Scientist: The target is protein MIX23 from Eumalacostraca, and the binder is a nanobody.
Target sequence: MSTEDKPQISCDDIGLLLKEMRAIDDKIIYQLNLATPTASFRKEEDPTENCKELFSHLEKTYKDRSTLITNCLDEFRSNVRGLAEKFSTNKDDYILHRKLRSEQSKVRELQSELTIEEIIRQRSLKAFEEKCKLFFKPSVK
Starting nanobody: QVQLVESGGALVQPGGSLRLSCAASGFTLRGAFTRWYRQAPGKEREWVAGMEGYFGSTSYEDSVKGRFTISRDDARNTVYLQMNSLKPEDTAVYYCNVITSRSYWGQGTQVTVSS

The predicted pose of the binder on its target:
């Protein structure tokens, strides 16, 4: 079984993937803002332990997404460095210049996605606090 | 070591049903974004269904809504795709995809819908 990333989900598709993941965020935040989920999802259980588990999930989810985005940023920045080096010795190559500008734009756009991710993370944590404040107050790290 | 193993692919007649399984080891599915993709011969791989890891919210590609159901058994650490009312257009290799800080894929299971 393969345990590595496959070419079908390349960093060129990261924008589309983020849109899919963020659509699910809206469902998660909506569920967190509703009254306590009913018993069939969450059997009678210790509310403190459920809140600890939920917090751990939210932290892991947003950390994993940040790492995914950062990995793609590193790839795009590496591409920019390679193209810039080639362009420095071929300054009349307008195709190469256009490729360089395109990759630089990908870097800027993806970097702005990290700012959006932090906004989403803070929104989710606020909803978490409102649901779980009587049971669990996590340490900020 | 992370492993994803799909199973359950078969040859079925149009209108038939099939249940695919994706068993995970090396991590817990409950915390991960899980998806099913499919790829027909000569075509690009396309998204079919997805499930959020904690609350279990699901989403589906329009052509499979009402026919396919993604579900998860946390005790077996396995995600399923129940496929009903199968059509020849559903013929493809079906792949389990799990996203954490990395994207993981199984090797796929063949589904063939033919009379």
């Amino acid at each position: 079984m393969s345990t590595e990333d496959k070419p079908q989900i390349s960093c060129d598709d990261i924008g589309l993937l983020l849109k899919e993941m963020r659509a699910i965020d809206d469902k998660i935040i909506y569920q967190l803002n509703l009254a306590t989920p009913t018993a069939s999802f969450r059997k009678e259980e210790d509310p403190t332990e459920n809140c600890k588990e939920l917090f751990s999930h939210l932290e892991k989810t947003y950390k994993d997404r940040s790492t995914l985005i950062t990995n793609c940023l590193d790839e795009f920045r590496s591409n920019v460095r390679g193209l810039a080096e080639k362009f420095s010795t071929n300054k009349d190559d307008y195709i190469l210049h256009r490729k360089l500008r395109s990759e630089q734009s990908k870097v800027r756009e993806l970097q702005s996605e990290l700012t959006i991710e932090e906004i989403i993370r803070q929104r989710s944590l606020k909803a978490f606090e409102e649901k779980c404040k009587l049971f669990f107050k996590p340490s900020v790290k | 070591q992370v492993q994803l193993v799909e199973s359950g692919g078969a040859l079925v007649q149009p209108g038939g049903s099939l249940r695919l399984s994706c068993a995970a080891s090396g991590f817990t599915l409950r915390g991960a974004f899980t998806r099913w993709y499919r790829q027909a011969p000569g075509k690009e791989r396309e998204w079919v269904a997805g499930m959020e890891g904690y609350f279990g919210s699901t989403s589906y590609e329009d052509s499979v809504k009402g026919r396919f159901t993604i579900s998860r058994d946390d005790a077996r650490n396995t995600v399923y795709l129940q496929m009903n009312s199968l059509k020849p257009e559903d013929t493809a290799v079906y792949y389990c995809n799990v996203i954490t800080s990395r994207s993981y894929w199984g090797q796929g299971t063949q589904v063939t819908v033919s009379s």
None of these molecules has been made or tested: the structures are computed, and every statement about binding is a prediction.

Scientist: Counting straight along the chain, T100 and S101 sit side by side in the nanobody's CDR3 loop. What does the double substitution T100D, S101V do?

Colleague: The variant is less likely to bind, by the model, so the parent sequence stays as it was. In the parent, T100 lies lightly against the target's K60 and D64, and S101 packs against the target's D64 and T67. The variant has no reliable predicted placement, so its contacts can't be read. One possible reason is that D100 brings negative charge close to the target's D64, but the two substitutions aren't separated.

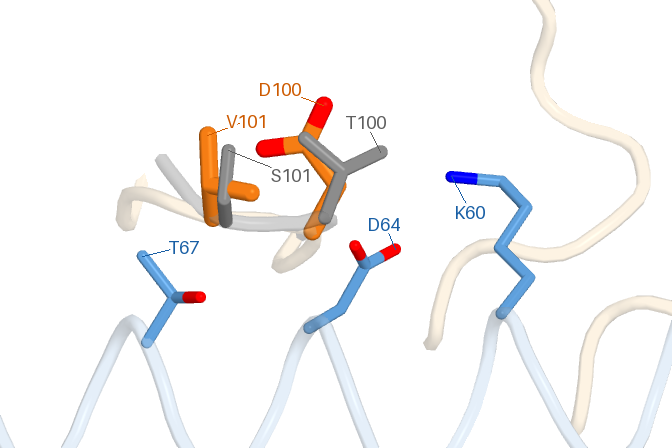
T100D and S101V near target residues K60, D64 and T67, with the old side chains in gray, the new ones in orange and the target in blue. Dashes in these pictures mark polar contacts in a single prediction; only those that persist from model to model count as bonds in the text.

Scientist: Further along CDR3, what about S103T?

Colleague: The model sees little difference in likely binding, and S103 is kept. S103 only grazes the target's I9. T103 touches I9 just as lightly and adds faint contacts with the target's Q8 and L68. Threonine is merely a slightly larger hydroxyl side chain, which probably changes too little to matter here.

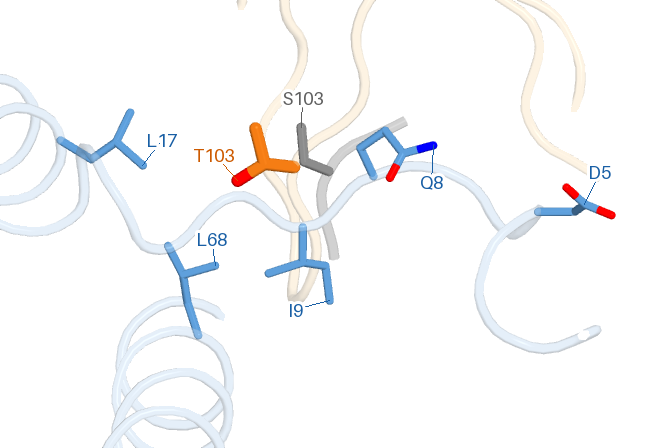
S103T, with target residues Q8, I9 and L68 among those drawn.

Scientist: Next is a pair, R30N in CDR1 and Y54S in CDR2.

Colleague: This variant is much less likely to bind, by the model, and neither substitution is carried forward. R30 forms a salt bridge with the target's E53, although it also sits near the like-charged R42 of the target. Y54 packs against the target's L54 and H57. With both replaced, the model can't place the nanobody confidently. Asparagine has no charge to pair with E53, and serine lacks tyrosine's aromatic ring, so either loss could contribute.

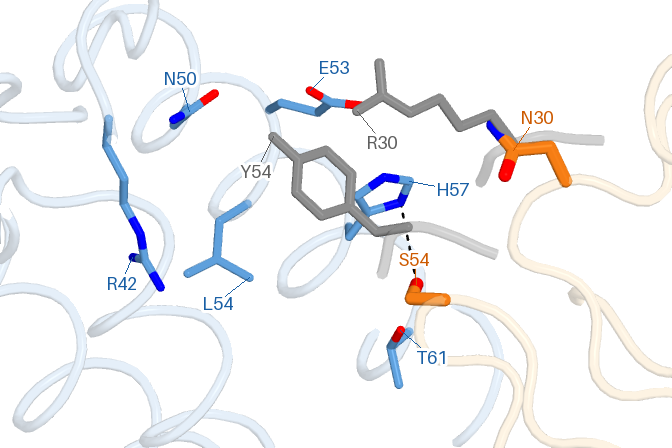
R30N and Y54S, with target residues R42, E53, L54 and H57 among those drawn.

Scientist: And R102N, in CDR3?

Colleague: It is about as likely to bind as the parent sequence, by the model, so R102 stays. The arginine makes only a slight contact with the target's T3. N102 packs against the target's P7 instead, and the whole predicted pose shifts a little. Since R102 was doing little at the interface, losing its charge plausibly costs little.

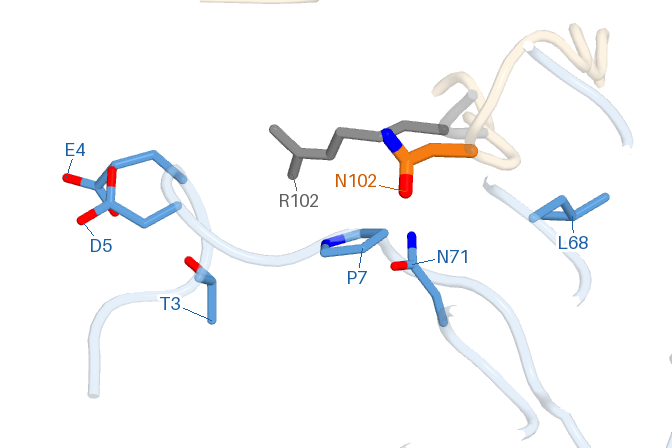
R102N, with target residues T3 and P7 among those drawn.

Scientist: F33 is in CDR1. Does F33M change anything?

Colleague: Hardly, by the model: binding is about equally likely, and F33 remains. Both side chains pack against the target's M21 and I24. Methionine is also large and nonpolar, which probably explains why it can stand in for phenylalanine.

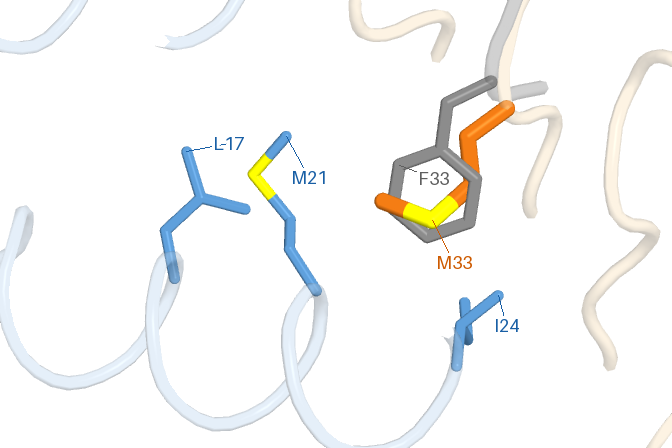
F33M beside target residues L17, M21 and I24.

Scientist: Now CDR2, with S57Y.

Colleague: This one is more likely to bind, by the model, and Y57 joins the parent sequence. S57 packs only against the target's K27. Y57 keeps that contact, reaches the target's I28 and Q31, and hydrogen-bonds to Q31. Nearby, the nanobody's R35 also gains a contact with the target's L17. Tyrosine offers both a broad ring and a polar hydroxyl, which seems to suit this mixed patch.

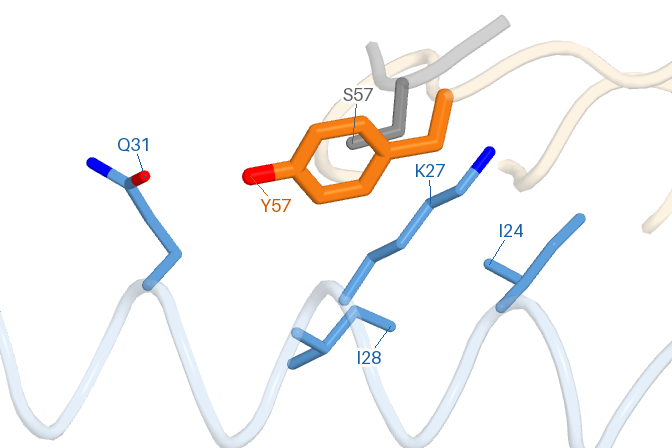
S57Y beside target residues I24, K27, I28 and Q31.

Scientist: With Y57 in place, what happens with Y57M and S103E together?

Colleague: The pair is less likely to bind, by the model, and Y57 and S103 both stay. M57 still packs against the target's K27, I28 and Q31, but the hydrogen bond to Q31 is gone, as expected for a side chain without a hydroxyl. E103 still packs against the target's I9, as S103 does. R35 loses its contact with the target's L17. The lost hydrogen bond may matter, but S103E could also play a part.

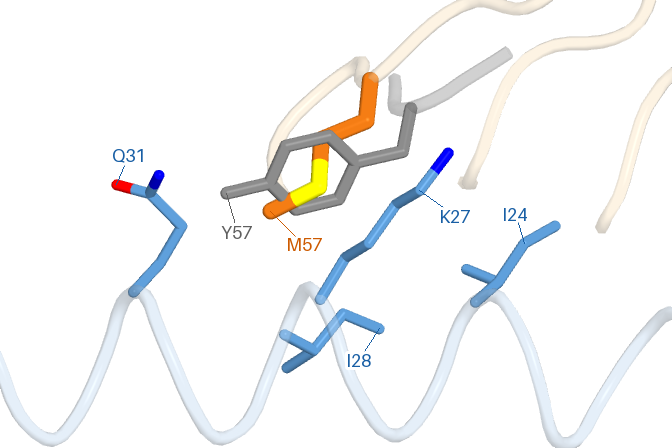
Y57M beside target residues I24, K27, I28 and Q31.

Scientist: F55 is also in CDR2. What does F55W give?

Colleague: No clear change in likely binding, by the model, so F55 is kept. F55 packs against the target's I28 and L54. W55 holds both and adds the target's Q31, while the nanobody's W105 gains a contact with the target's I9. The contacts look richer, yet they don't explain why the prediction stays level.

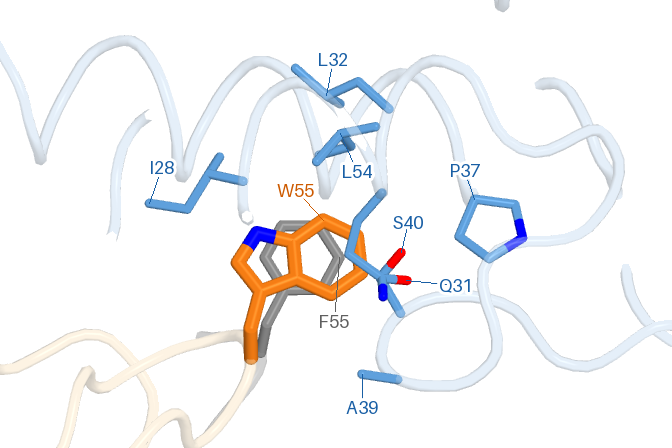
F55W, with target residues I28, Q31 and L54 among those drawn.

Scientist: Back to position 57, this time with Y57R.

Colleague: By the model, the variant is much less likely to bind, and Y57 stays. Its contacts with the target's K27, I28 and Q31 can't be traced, because the predicted placement is no longer reliable. Arginine would bring positive charge towards the target's K27 and would remove the aromatic ring, so a poor match is a reasonable inference.

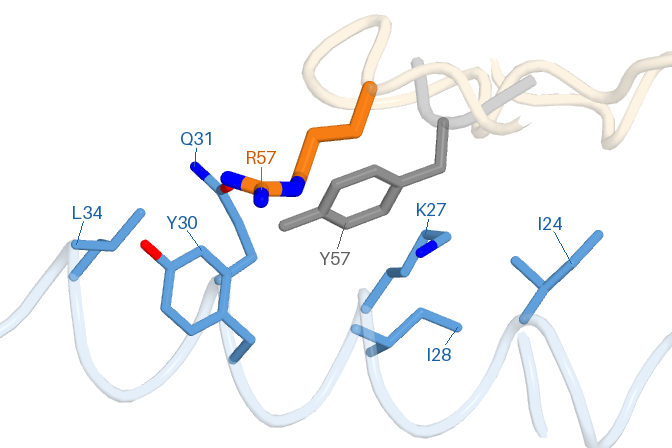
Y57R, with target residues K27, I28 and Q31 among those drawn.

Scientist: R35 sits in CDR1. How does R35N fare?

Colleague: It is less likely to bind, by the model, and R35 is retained. The arginine forms a salt bridge with the target's E20 and packs against the target's L17. N35 keeps no steady contact with the target. The pose shifts: R45 of the nanobody finds a salt bridge with the target's D13, but R30 loses its own with the target's E53. Asparagine is shorter and uncharged, so it probably can't replace what R35 does beside E20.

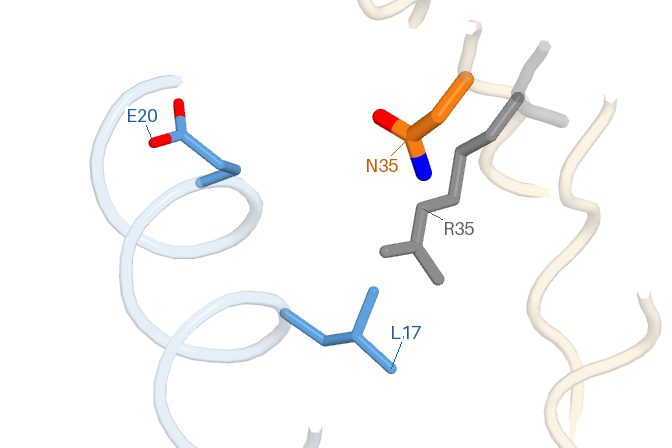
R35N beside target residues L17 and E20.

Scientist: Then two neighbors in CDR2, Y54K and F55I.

Colleague: That variant is much less likely to bind, by the model, and both original residues stay. Y54 packs against the target's E53, L54 and H57, and F55 against the target's I28 and L54. After the double substitution there is no dependable pose to inspect. K54 could in principle attract E53, but the pair gives up two aromatic rings, which may outweigh that. Which loss hurts more can't be told.

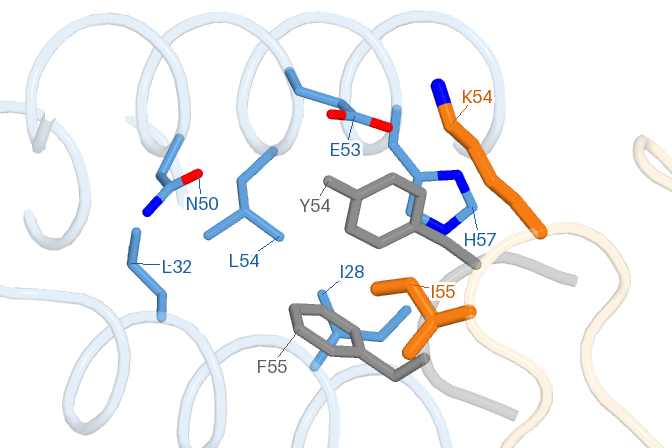
Y54K and F55I, with target residues I28, E53, L54 and H57 among those drawn.

Scientist: What about T100K on its own, in CDR3?

Colleague: Less likely to bind, by the model, so T100 stays. T100 rests lightly near the target's D64 and L68, whereas K100 only brushes D64. Next door, S101 loses its packing against D64. A lysine near an aspartate might be expected to help, so the charges don't explain this result.

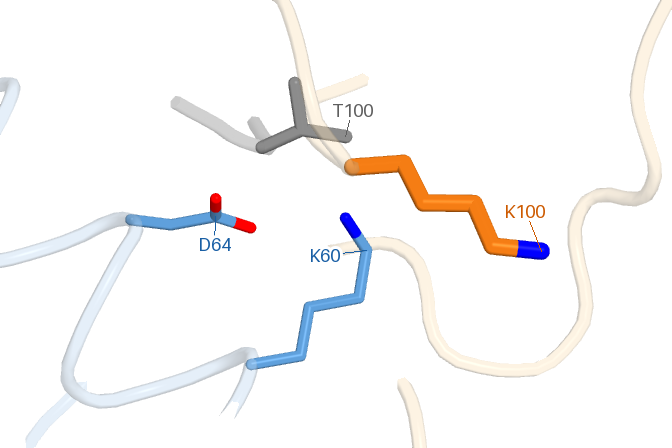
T100K beside target residues K60 and D64.

Scientist: Position 33 again, now with F33H.

Colleague: The variant is more likely to bind, by the model, and H33 enters the parent sequence. F33 packs against the target's E20, M21 and I24. H33 keeps E20 and M21 and adds a hydrogen bond to E20. Around it, F55 trades the target's I28 for I24, and W105 gains the target's K6. Histidine can hydrogen-bond where phenylalanine and methionine side chains can't, which probably suits a site next to a glutamate.

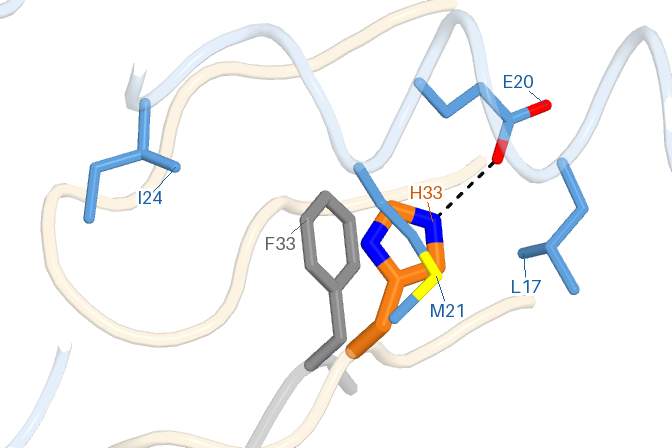
F33H beside target residues L17, E20, M21 and I24.

Scientist: Next, R35K in CDR1 together with S101D in CDR3.

Colleague: Together they make a variant much less likely to bind, by the model, and neither is kept. R35 now forms salt bridges with the target's D13 and E20 and packs against L17, while S101 packs against the target's D64 and T67. The variant has no trustworthy placement. Lysine keeps the positive charge, so charge alone doesn't account for the drop at 35; D101 would sit near the like-charged D64, a plausible problem. The effects remain tangled.

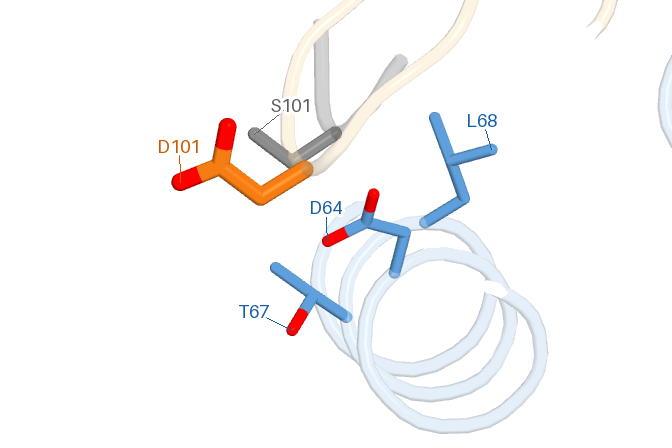
S101D beside target residues D64, T67 and L68.

Scientist: Now G31D in CDR1 with F55W in CDR2.

Colleague: This pair is more likely to bind, by the model, and D31 and W55 are both carried forward. G31 only skims the target's H57, while D31 packs against the target's K60, an oppositely charged neighbor. F55 packs against the target's I24, Q31 and L54; W55 keeps all three, adds I28 and hydrogen-bonds to Q31. F55W alone made little difference in an earlier parent sequence without H33, so D31, the pairing or the new background could be responsible.

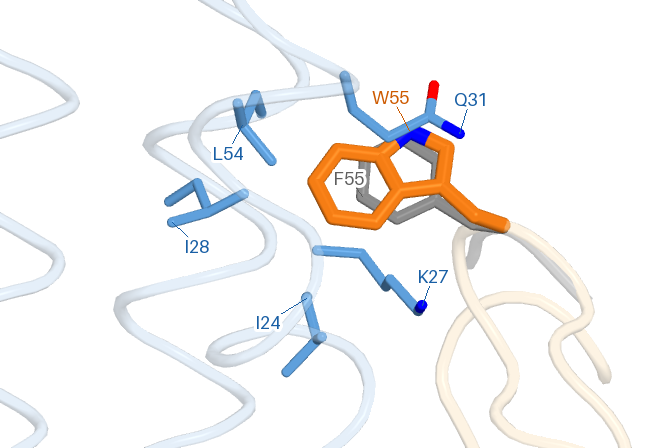
F55W beside target residues I24, K27, I28, Q31 and L54.

Scientist: And Y54D with Y57F, both in CDR2?

Colleague: The model rates this variant much less likely to bind, so both tyrosines stay. Y54 packs against the target's E53, L54 and H57 and hydrogen-bonds to the backbone of L54. Y57 packs against the target's K27 and hydrogen-bonds to Q31. The variant's pose is too uncertain to read. D54 would place negative charge near E53, and F57 lacks the hydroxyl, so either change could hurt.

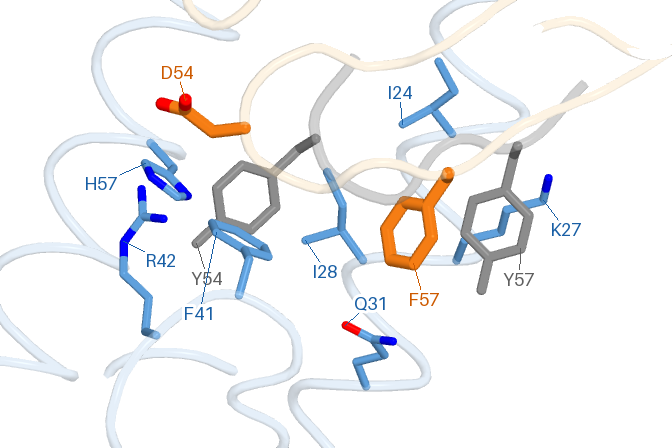
Y54D and Y57F, with target residues K27, I28, Q31 and H57 among those drawn.

Scientist: Which sequence stands at the end?

Colleague: The parent sequence carrying G31D, F33H, F55W and S57Y. It is much more likely to bind than the starting nanobody, by the model, though its predicted interface is only moderately certain.
Final nanobody: QVQLVESGGALVQPGGSLRLSCAASGFTLRDAHTRWYRQAPGKEREWVAGMEGYWGYTSYEDSVKGRFTISRDDARNTVYLQMNSLKPEDTAVYYCNVITSRSYWGQGTQVTVSS

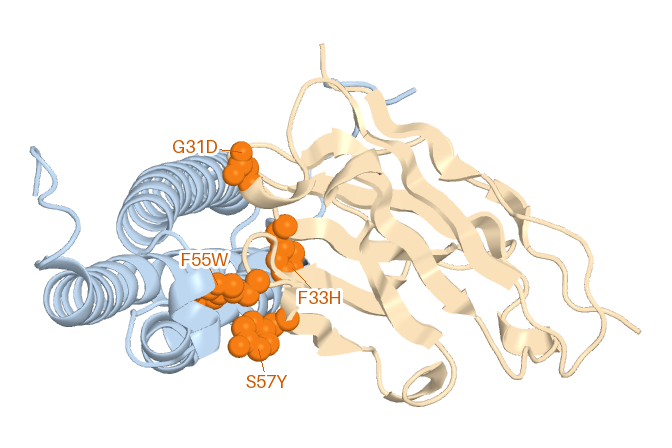
The whole final complex, with the target in pale blue, the nanobody in pale orange and the side chains that differ from the start as orange spheres.

Scientist: So what does this target want from a binder?

Colleague: The predictions favor a CDR2 rich in aromatic residues with some polar reach. Position 57 favors tyrosine, which packs near the target's K27 and hydrogen-bonds to Q31; arginine there is best avoided. Position 54 also appears to want tyrosine, beside the target's E53, L54 and H57, though each replacement was tried alongside another substitution. Position 55 accepts phenylalanine or tryptophan against the target's I24, I28 and L54.

In CDR1, the predictions favor arginine at 35, facing the target's acidic D13 and E20, and a side chain at 33 that can both pack and hydrogen-bond to E20, as histidine does. Aspartate at 31, near the target's K60, is promising but never isolated.

In CDR3, they favor leaving the small T100 and S101 alone near the target's D64. Lysine at 100 looks unfavorable, and aspartate at either position appears only in pairs that do worse. Positions 102 and 103 tolerate modest changes, so they offer less to gain.